Designing a minibinder against a putative acetyltransferase

The target was a putative acetyltransferase from Hyphomicrobiales, or possibly one domain of it: MTTLTVSTSIDRETAQLIGDGLNAYNYETAGPHNEQDLWIVARDEDGSLAGGLKGSSEYSWLFVEWLWISSKHRNRGLGAQLLGKAEEVARQRGCVGVHLDSYTFQAPEFYKRLGYEEFGRIDDYPAGHSRVWLKKRL

The starting minibinder was: MRRLVRVRLSPEDREVIEEFYEYLRNSRRPATDEEFEEFLGEVSEEARRVLRAFYDVFKEGEFLNSRSGDPALIMLALILSLPELVAPVDE

Backbone model:
């Protein structure tokens, strides 16, 4: 009989065994994921930080983890410049697409204006807001 | 009057920052103001001034997307990726 144990934590050895099994299955099924980090940083001429983008690519898709714009550069095209550069790097890496999520209190419409397509949404995530998942094929 | 200061973080300061970043990453909640101030007490005075200035700027910016809503976590990730920090500091 299989026993199920519920916990808020787990020992490192058990966690590693589970992860190793999944990684082995994934590798055999789909090959290496080829994870590569991506950082893009925008600075003004005086060297001050204007904005930044963090992502990672794996399995031929770039995930944009976050995109931040300083208040000074809000609504001045810097977001599109950073995202466009990320898409260029993704193409150079051989990625077929880019994906991300944006809450409705952030900026899903910004991405839609740049050709991203909503493919998922969860309402009340948090209450009164939604979480929106978006993608764009390159 | 604000000035721009340029700082290269020492290896010692980077280690402290990396430890706090890992702490926040594992905590699954935003840093409290008390936690951030305690962290600032563990780095050099030069690093503290720049980190505080970055945090103030970062809090007033906007995220077009982010899996984490914690500005301290994202700021630290960005700072750790930069060879040199440039920040406005009040004098």
């Amino acid at each position: 009989m299989t026993t199920l144990t519920v916990s808020t934590s787990i020992d490192r050895e058990t966690a590693q065994l589970i992860g190793d099994g999944l990684n082995a299955y994934n590798y055999e099924t789909a090959g290496p994921h080829n994870e590569q980090d991506l950082w893009i940083v925008a600075r003004d001429e005086d060297g001050s930080l204007a904005g930044g983008l963090k992502g990672s690519s794996e399995y031929s898709w770039l995930f944009v983890e976050w995109l931040w714009i300083s208040s000074k550069h809000r609504n001045r095209g810097l977001g599109a410049q950073l995202l466009g550069k990320a898409e260029e790097v993704a193409r150079q890496r051989g990625c077929v697409g880019v994906h991300l999520d944006s809450y409705t209190f952030q900026a899903p419409e910004f991405y839609k204006r740049l050709g991203y397509e909503e493919f998922g949404r969860i309402d009340d995530y948090p209450a009164g807001h939604s979480r929106v998942w978006l993608k764009k094929r390159l | 009057m604000r000035r721009l200061v340029r700082v290269r973080l020492s290896p010692e300061d980077r280690e402290v920052i990396e430890e706090f970043y890992e702490y926040l990453r594992n905590s699954r909640r935003p840093a409290t103001d008390e936690e951030f101030e305690e962290f600032l007490g563990e780095v050099s005075e030069e690093a503290r001034r720049v980190l505080r200035a970055f945090y103030d700027v970062f809090k007033e910016g906007e995220f077009l997307n982010s899996r984490s809503g914690d500005p301290a976590l994202i700021m630290l990730a960005l700072i750790l990726s930069l060879p040199e920090l440039v920040a406005p500091v009040d004098e």

All structures and binding outcomes described here were predicted by computation, and none was measured in an experiment.

The first variant changed the binder's second strand with Leu64Arg and Asn65Ile. Leu64 had nestled against target Leu67, Ile69, Ala107, Phe110 and Tyr111, while Asn65 had hydrogen-bonded to target Tyr111 and the backbone of Val64, Glu65, Leu67 and Asp101. The variant ranked worse than the starting design, which remained the reference. It could not be placed reliably on the target. A charge in a hydrophobic pocket and the removal of a hydrogen-bonding amide were both plausible causes.

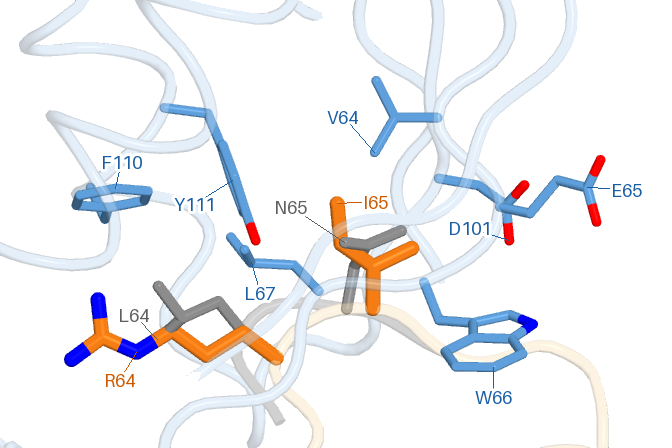
Leu64Arg and Asn65Ile near target Leu67, Asp101 and Tyr111, with old side chains in gray, new ones in orange and target residues in blue. The close-ups each come from a single predicted structure, whose polar contacts are dashed; the text goes by what most predictions agree on, which may be fewer bonds.

Phe54Gln and Phe63Val replaced binder rings that had rested on target Leu49 and Trp68, respectively. Together they were predicted to improve binding, and the variant became the reference. Both new side chains only grazed the target, and binder Glu62 lost its salt bridge to target Arg74, so the contacts did not explain the gain.

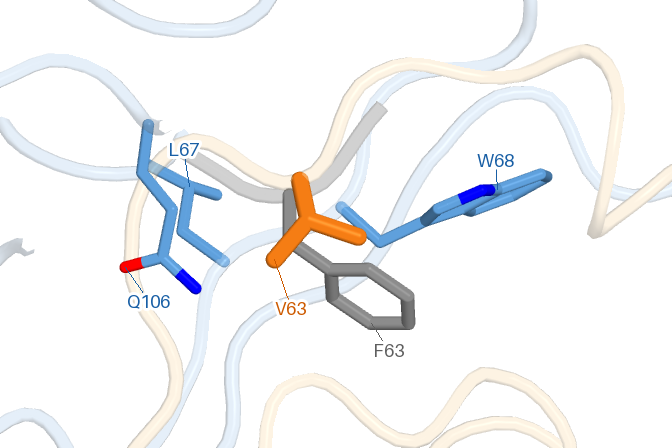
Phe63Val beside target Leu67, Trp68 and Gln106.

Asn65Lys came with Arg67Asp. Binder Asn65 had held its hydrogen-bond network, while Arg67, in the following loop, had bonded through its backbone to target Tyr103 and lain near the like charge of target Arg131. The pair ranked far worse. Lys65 and Asp67 formed salt bridges with target Asp101 and Arg131, respectively, but most of the network vanished and Asp67 also sat near the negative Asp101. The new ion pairs probably could not repay those costs.

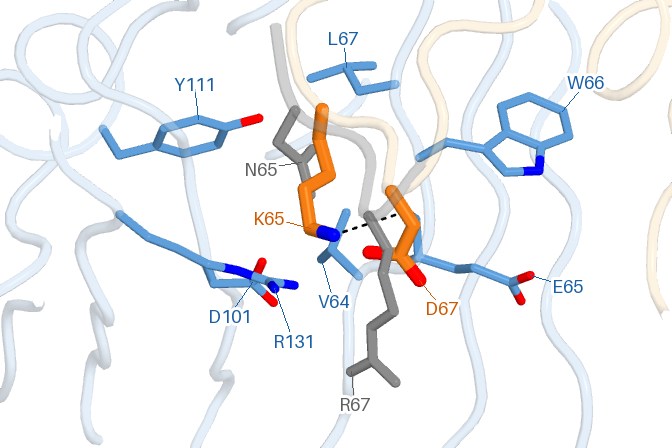
Asn65Lys and Arg67Asp with target Asp101, Tyr111 and Arg131.

In the binder's fourth helix, Ala77Tyr enlarged a residue that had touched target Trp39 and Trp66. This variant was inferior by the score. Tyrosine kept both contacts and reached target Lys54, but its bulk may have prevented the helix from seating closely.

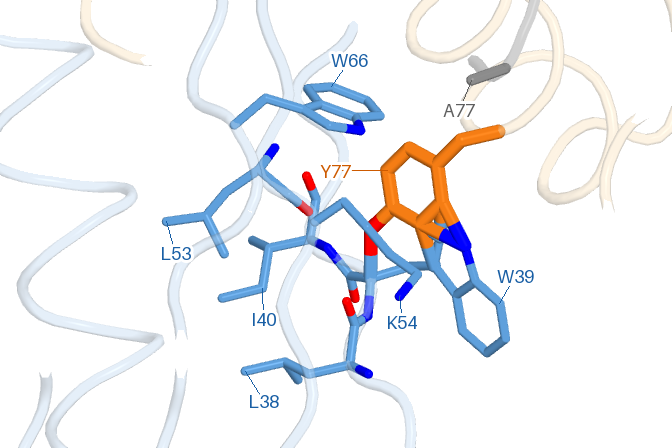
Ala77Tyr among target Trp39, Lys54 and Trp66.

Glu62Pro was combined with Ile74Phe. Binder Glu62 had paired its backbone with target Ile69 and leaned on Arg74, while binder Ile74 had contacted target Trp66. Predicted binding weakened greatly, and no dependable bound arrangement emerged. Proline lacks a backbone amide hydrogen and may have disrupted strand pairing, although crowding by phenylalanine was also possible.

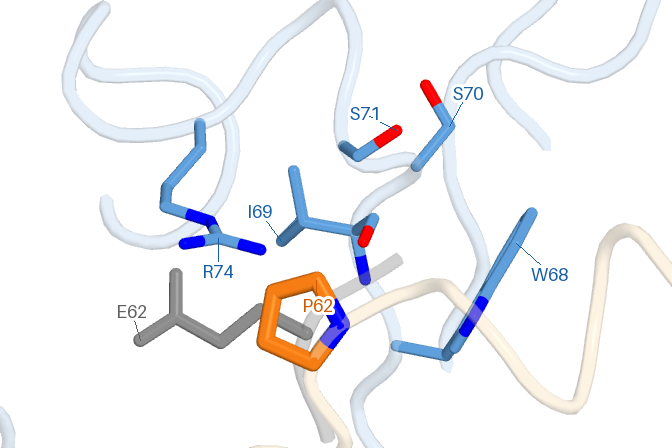
Glu62Pro near target Trp68, Ile69 and Arg74.

Glu62Leu changed only the binder residue next to target Ile69 and Arg74. It ranked worse than the reference. The backbone pairing with Ile69 survived, but contact with Arg74 did not, suggesting that an acidic side chain suited this positively charged neighbor better than a hydrophobic one.

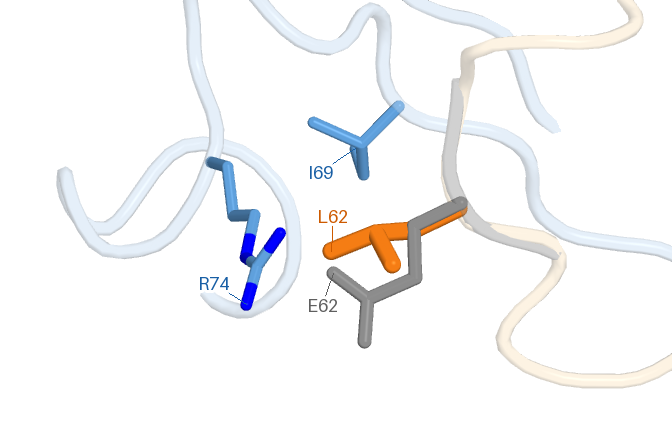
Glu62Leu with target Ile69 and Arg74.

Ser81Val altered a position in the binder's fourth helix that had lain against target Trp39. It was predicted to strengthen binding and was carried forward. Valine kept that contact, and binder Leu78 regained an earlier contact with the same ring. A small nonpolar side chain likely matched the tryptophan's face better than a hydroxyl did.

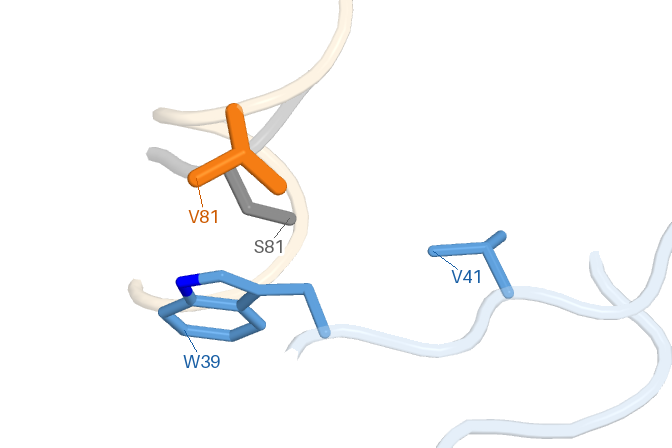
Ser81Val beside target Trp39 and Val41.

Arg67Lys exchanged the binder arginine that had bonded to target Tyr103 and approached Arg131. The ranking was essentially unchanged, and arginine stayed. Lysine kept the backbone hydrogen bond without coming close to the target's positive charge, so that repulsion had probably cost little.

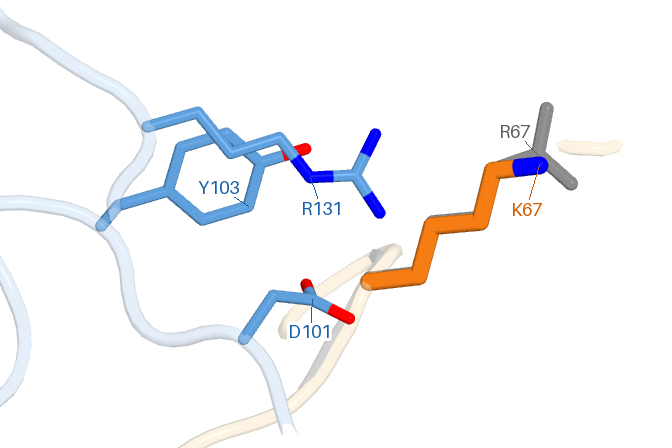
Arg67Lys near target Asp101, Tyr103 and Arg131.

Gly61Asn added a side chain to the loop before the binder's second strand, where glycine had only brushed target Trp68 through Ser71 and Arg74. The variant was predicted to bind far worse. Its position on the target was uncertain. The loop may have needed glycine's small size or its access to unusual backbone angles.

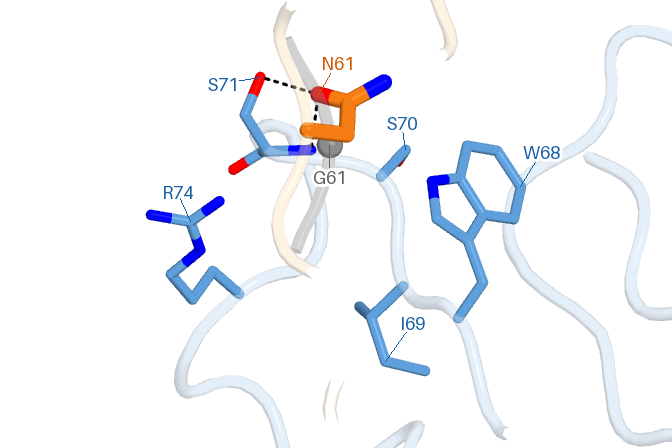
Gly61Asn alongside target Trp68, Ser70, Ser71 and Arg74.

On the binder's first strand, Arg6Tyr replaced a residue that had hydrogen-bonded to the backbone of target Asp46. It ranked about level with the reference and was not adopted. Tyrosine made only glancing contact with Asp46, which suggested that the bond was dispensable.

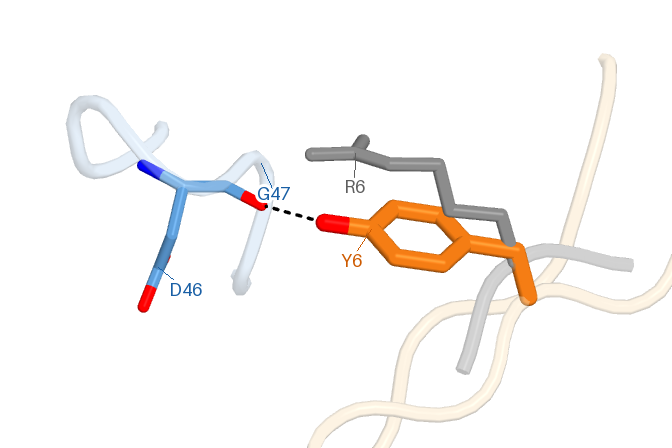
Arg6Tyr next to target Asp46 and Gly47.

Glu60Asp and Ser66Tyr changed binder residues whose backbones had bonded to target Arg74 and Gln106, respectively. The combination was predicted to impair binding. Asp60 bonded to target Ser71 instead, while Tyr66 kept its backbone bond and added packing against target Glu65 and Trp66. Binder Asn65 lost touch with target Leu100, hinting at a disturbed strand, though neither mutation could be blamed alone.

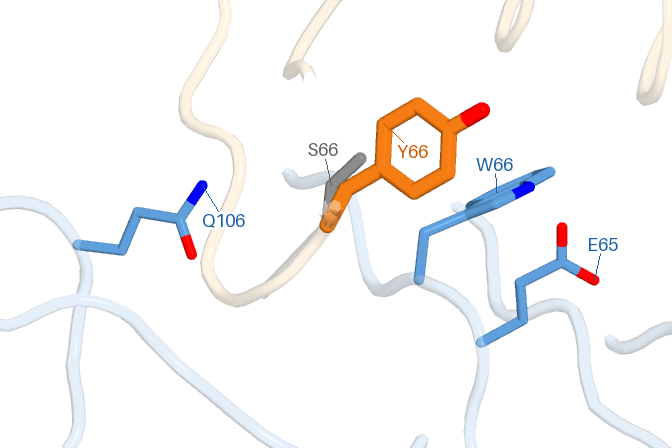
Ser66Tyr with target Glu65, Trp66 and Gln106.

Asp33Glu was paired with Ala77Ser. Asp33, in the binder's second helix, had made no lasting target contact, whereas Ala77 had rested on target Trp39. Superior by the score, this variant became the reference. Glu33 still had no steady partner, but Ser77 hydrogen-bonded to target Trp66. A hydroxyl that added a bond with little bulk was a plausible explanation, although serine was never tested alone.

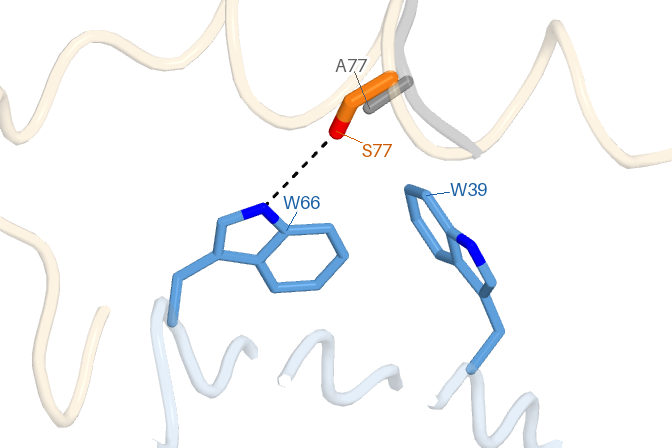
Ala77Ser near target Trp39 and Trp66.

Leu78Phe put a ring on the binder's fourth helix where leucine had touched target Trp39, Leu49 and Trp66. It ranked worse. Phenylalanine left Trp39 and spread to target Val41, Gly51, Gly52 and Trp68, while hydrogen bonds from binder Ser77 to target Trp66 and from binder Leu64 to target Ala107 disappeared. The wider packing apparently came at the expense of fit elsewhere.

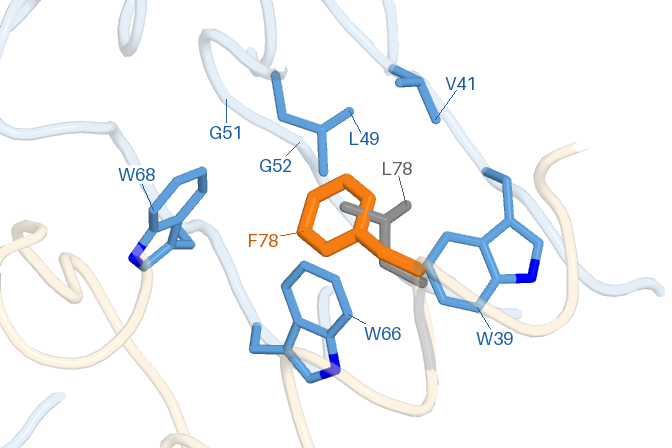
Leu78Phe among target Trp39, Val41, Leu49, Trp66 and Trp68.

Arg67Gln and Leu78Trp revisited the binder arginine bonded to target Tyr103 and the leucine set against target Trp39, Leu49 and Trp66. The result was far inferior by the score. Gln67 contacted target Phe63 instead, and Trp78 kept Trp39 but traded Leu49 and Trp66 for Val41 and Gly52. Binder Leu64 again lost its bond to target Ala107, consistent with excess bulk at position 78, though losing the charge at 67 may have contributed.

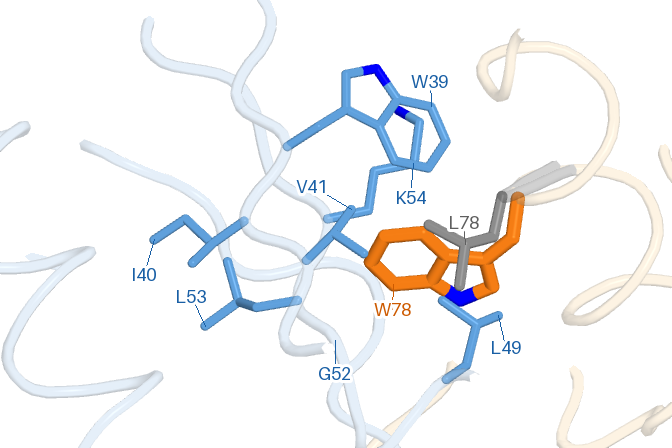
Leu78Trp with target Trp39, Val41, Leu49 and Gly52.

Glu84Asp shortened a binder loop residue that had scarcely reached target Arg43. Predicted binding hardly moved, and the reference stood. Aspartate was similarly peripheral, which probably explained the indifference. Binder Arg6 lost its bond to target Asp46, again without evident cost.

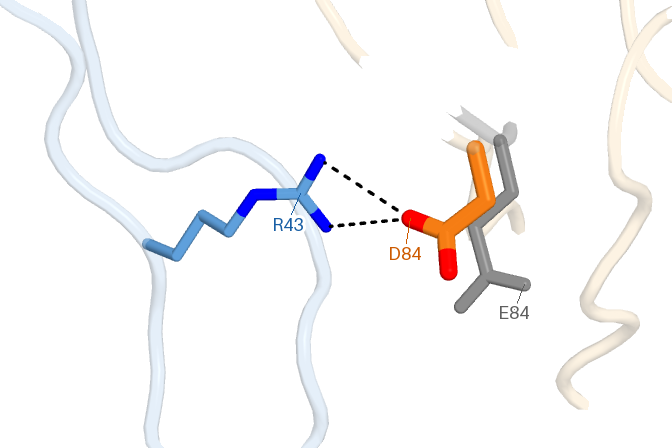
Glu84Asp beside target Arg43.

Met75Phe changed a residue in the binder's fourth helix that had no persistent target contact. The variant ranked better and took over as the reference. Phenylalanine did not engage the target either, yet binder Ser66 gained a hydrogen bond to target Gln106, and binder Arg67 met target Phe63 and paired backbones with Glu65. Meanwhile, binder Val57 and Phe58 left target Trp68 and Leu49, respectively, and binder Asn65 lost its bond to target Glu65. Repacking within the binder may have adjusted how its strand met the target.

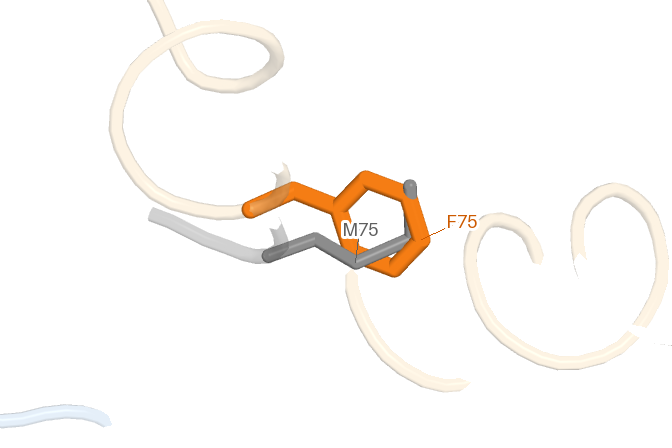
Met75Phe, with no target residue near enough to be drawn.

Gln54Tyr placed a ring in the binder's third helix, where glutamine had by then settled against target Leu49. It was predicted to weaken binding sharply and was dropped. Tyrosine only skimmed Leu49. That small change did not explain so large a loss, but the earlier gain when Phe54 was replaced, alongside Phe63, also suggested that a ring was unwelcome here.

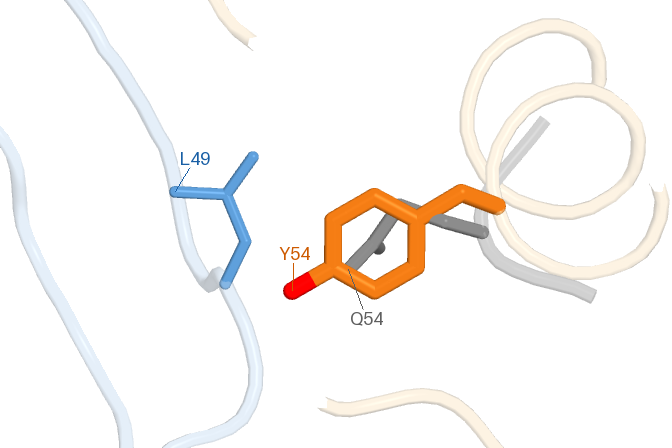
Gln54Tyr next to target Leu49.

The best design carried Asp33Glu, Phe54Gln, Phe63Val, Met75Phe, Ala77Ser and Ser81Val. It ranked far better than the start, and its interface was predicted with confidence. Its sequence was: MRRLVRVRLSPEDREVIEEFYEYLRNSRRPATEEEFEEFLGEVSEEARRVLRAQYDVFKEGEVLNSRSGDPALIFLSLILVLPELVAPVDE

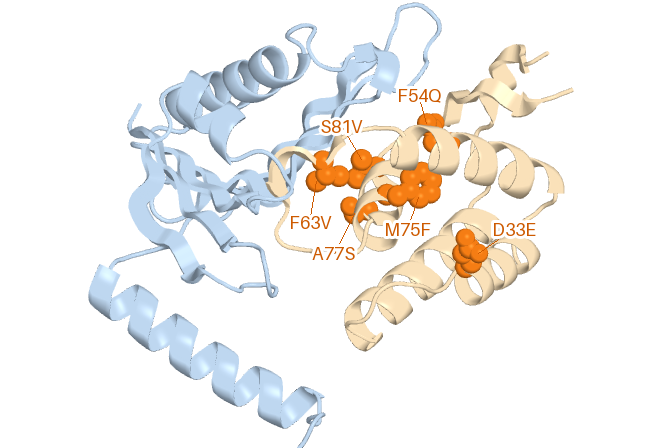
The whole final complex, with the target in pale blue, the binder in pale orange and side chains that differed from the start as orange spheres.

Overall, the predictions favored a binder whose residues 62 to 67 ran along the target strand bearing Glu65, Leu67 and Ile69. On the binder, this meant glycine at 61, an acidic residue at 62 near target Arg74, leucine at 64 in the hydrophobic pocket, and asparagine at 65 to supply hydrogen bonds. A small serine at 66 and either arginine or lysine at 67 completed the segment. The preferences at 64, 65 and 66 rested on contacts and paired mutations only.

Against the target patch of Trp39, Leu49 and Trp66, the predictions favored moderate size: isoleucine at binder position 74, serine at 77, leucine at 78 and valine at 81, with glutamine at 54 and phenylalanine away from the interface at 75. Binder positions 6 and 84 tolerated the changes tried. The choices to avoid were aromatic rings at 54, 77 or 78, and any disturbance of the paired strand or the glycine before it, even in exchange for new salt bridges or broader packing.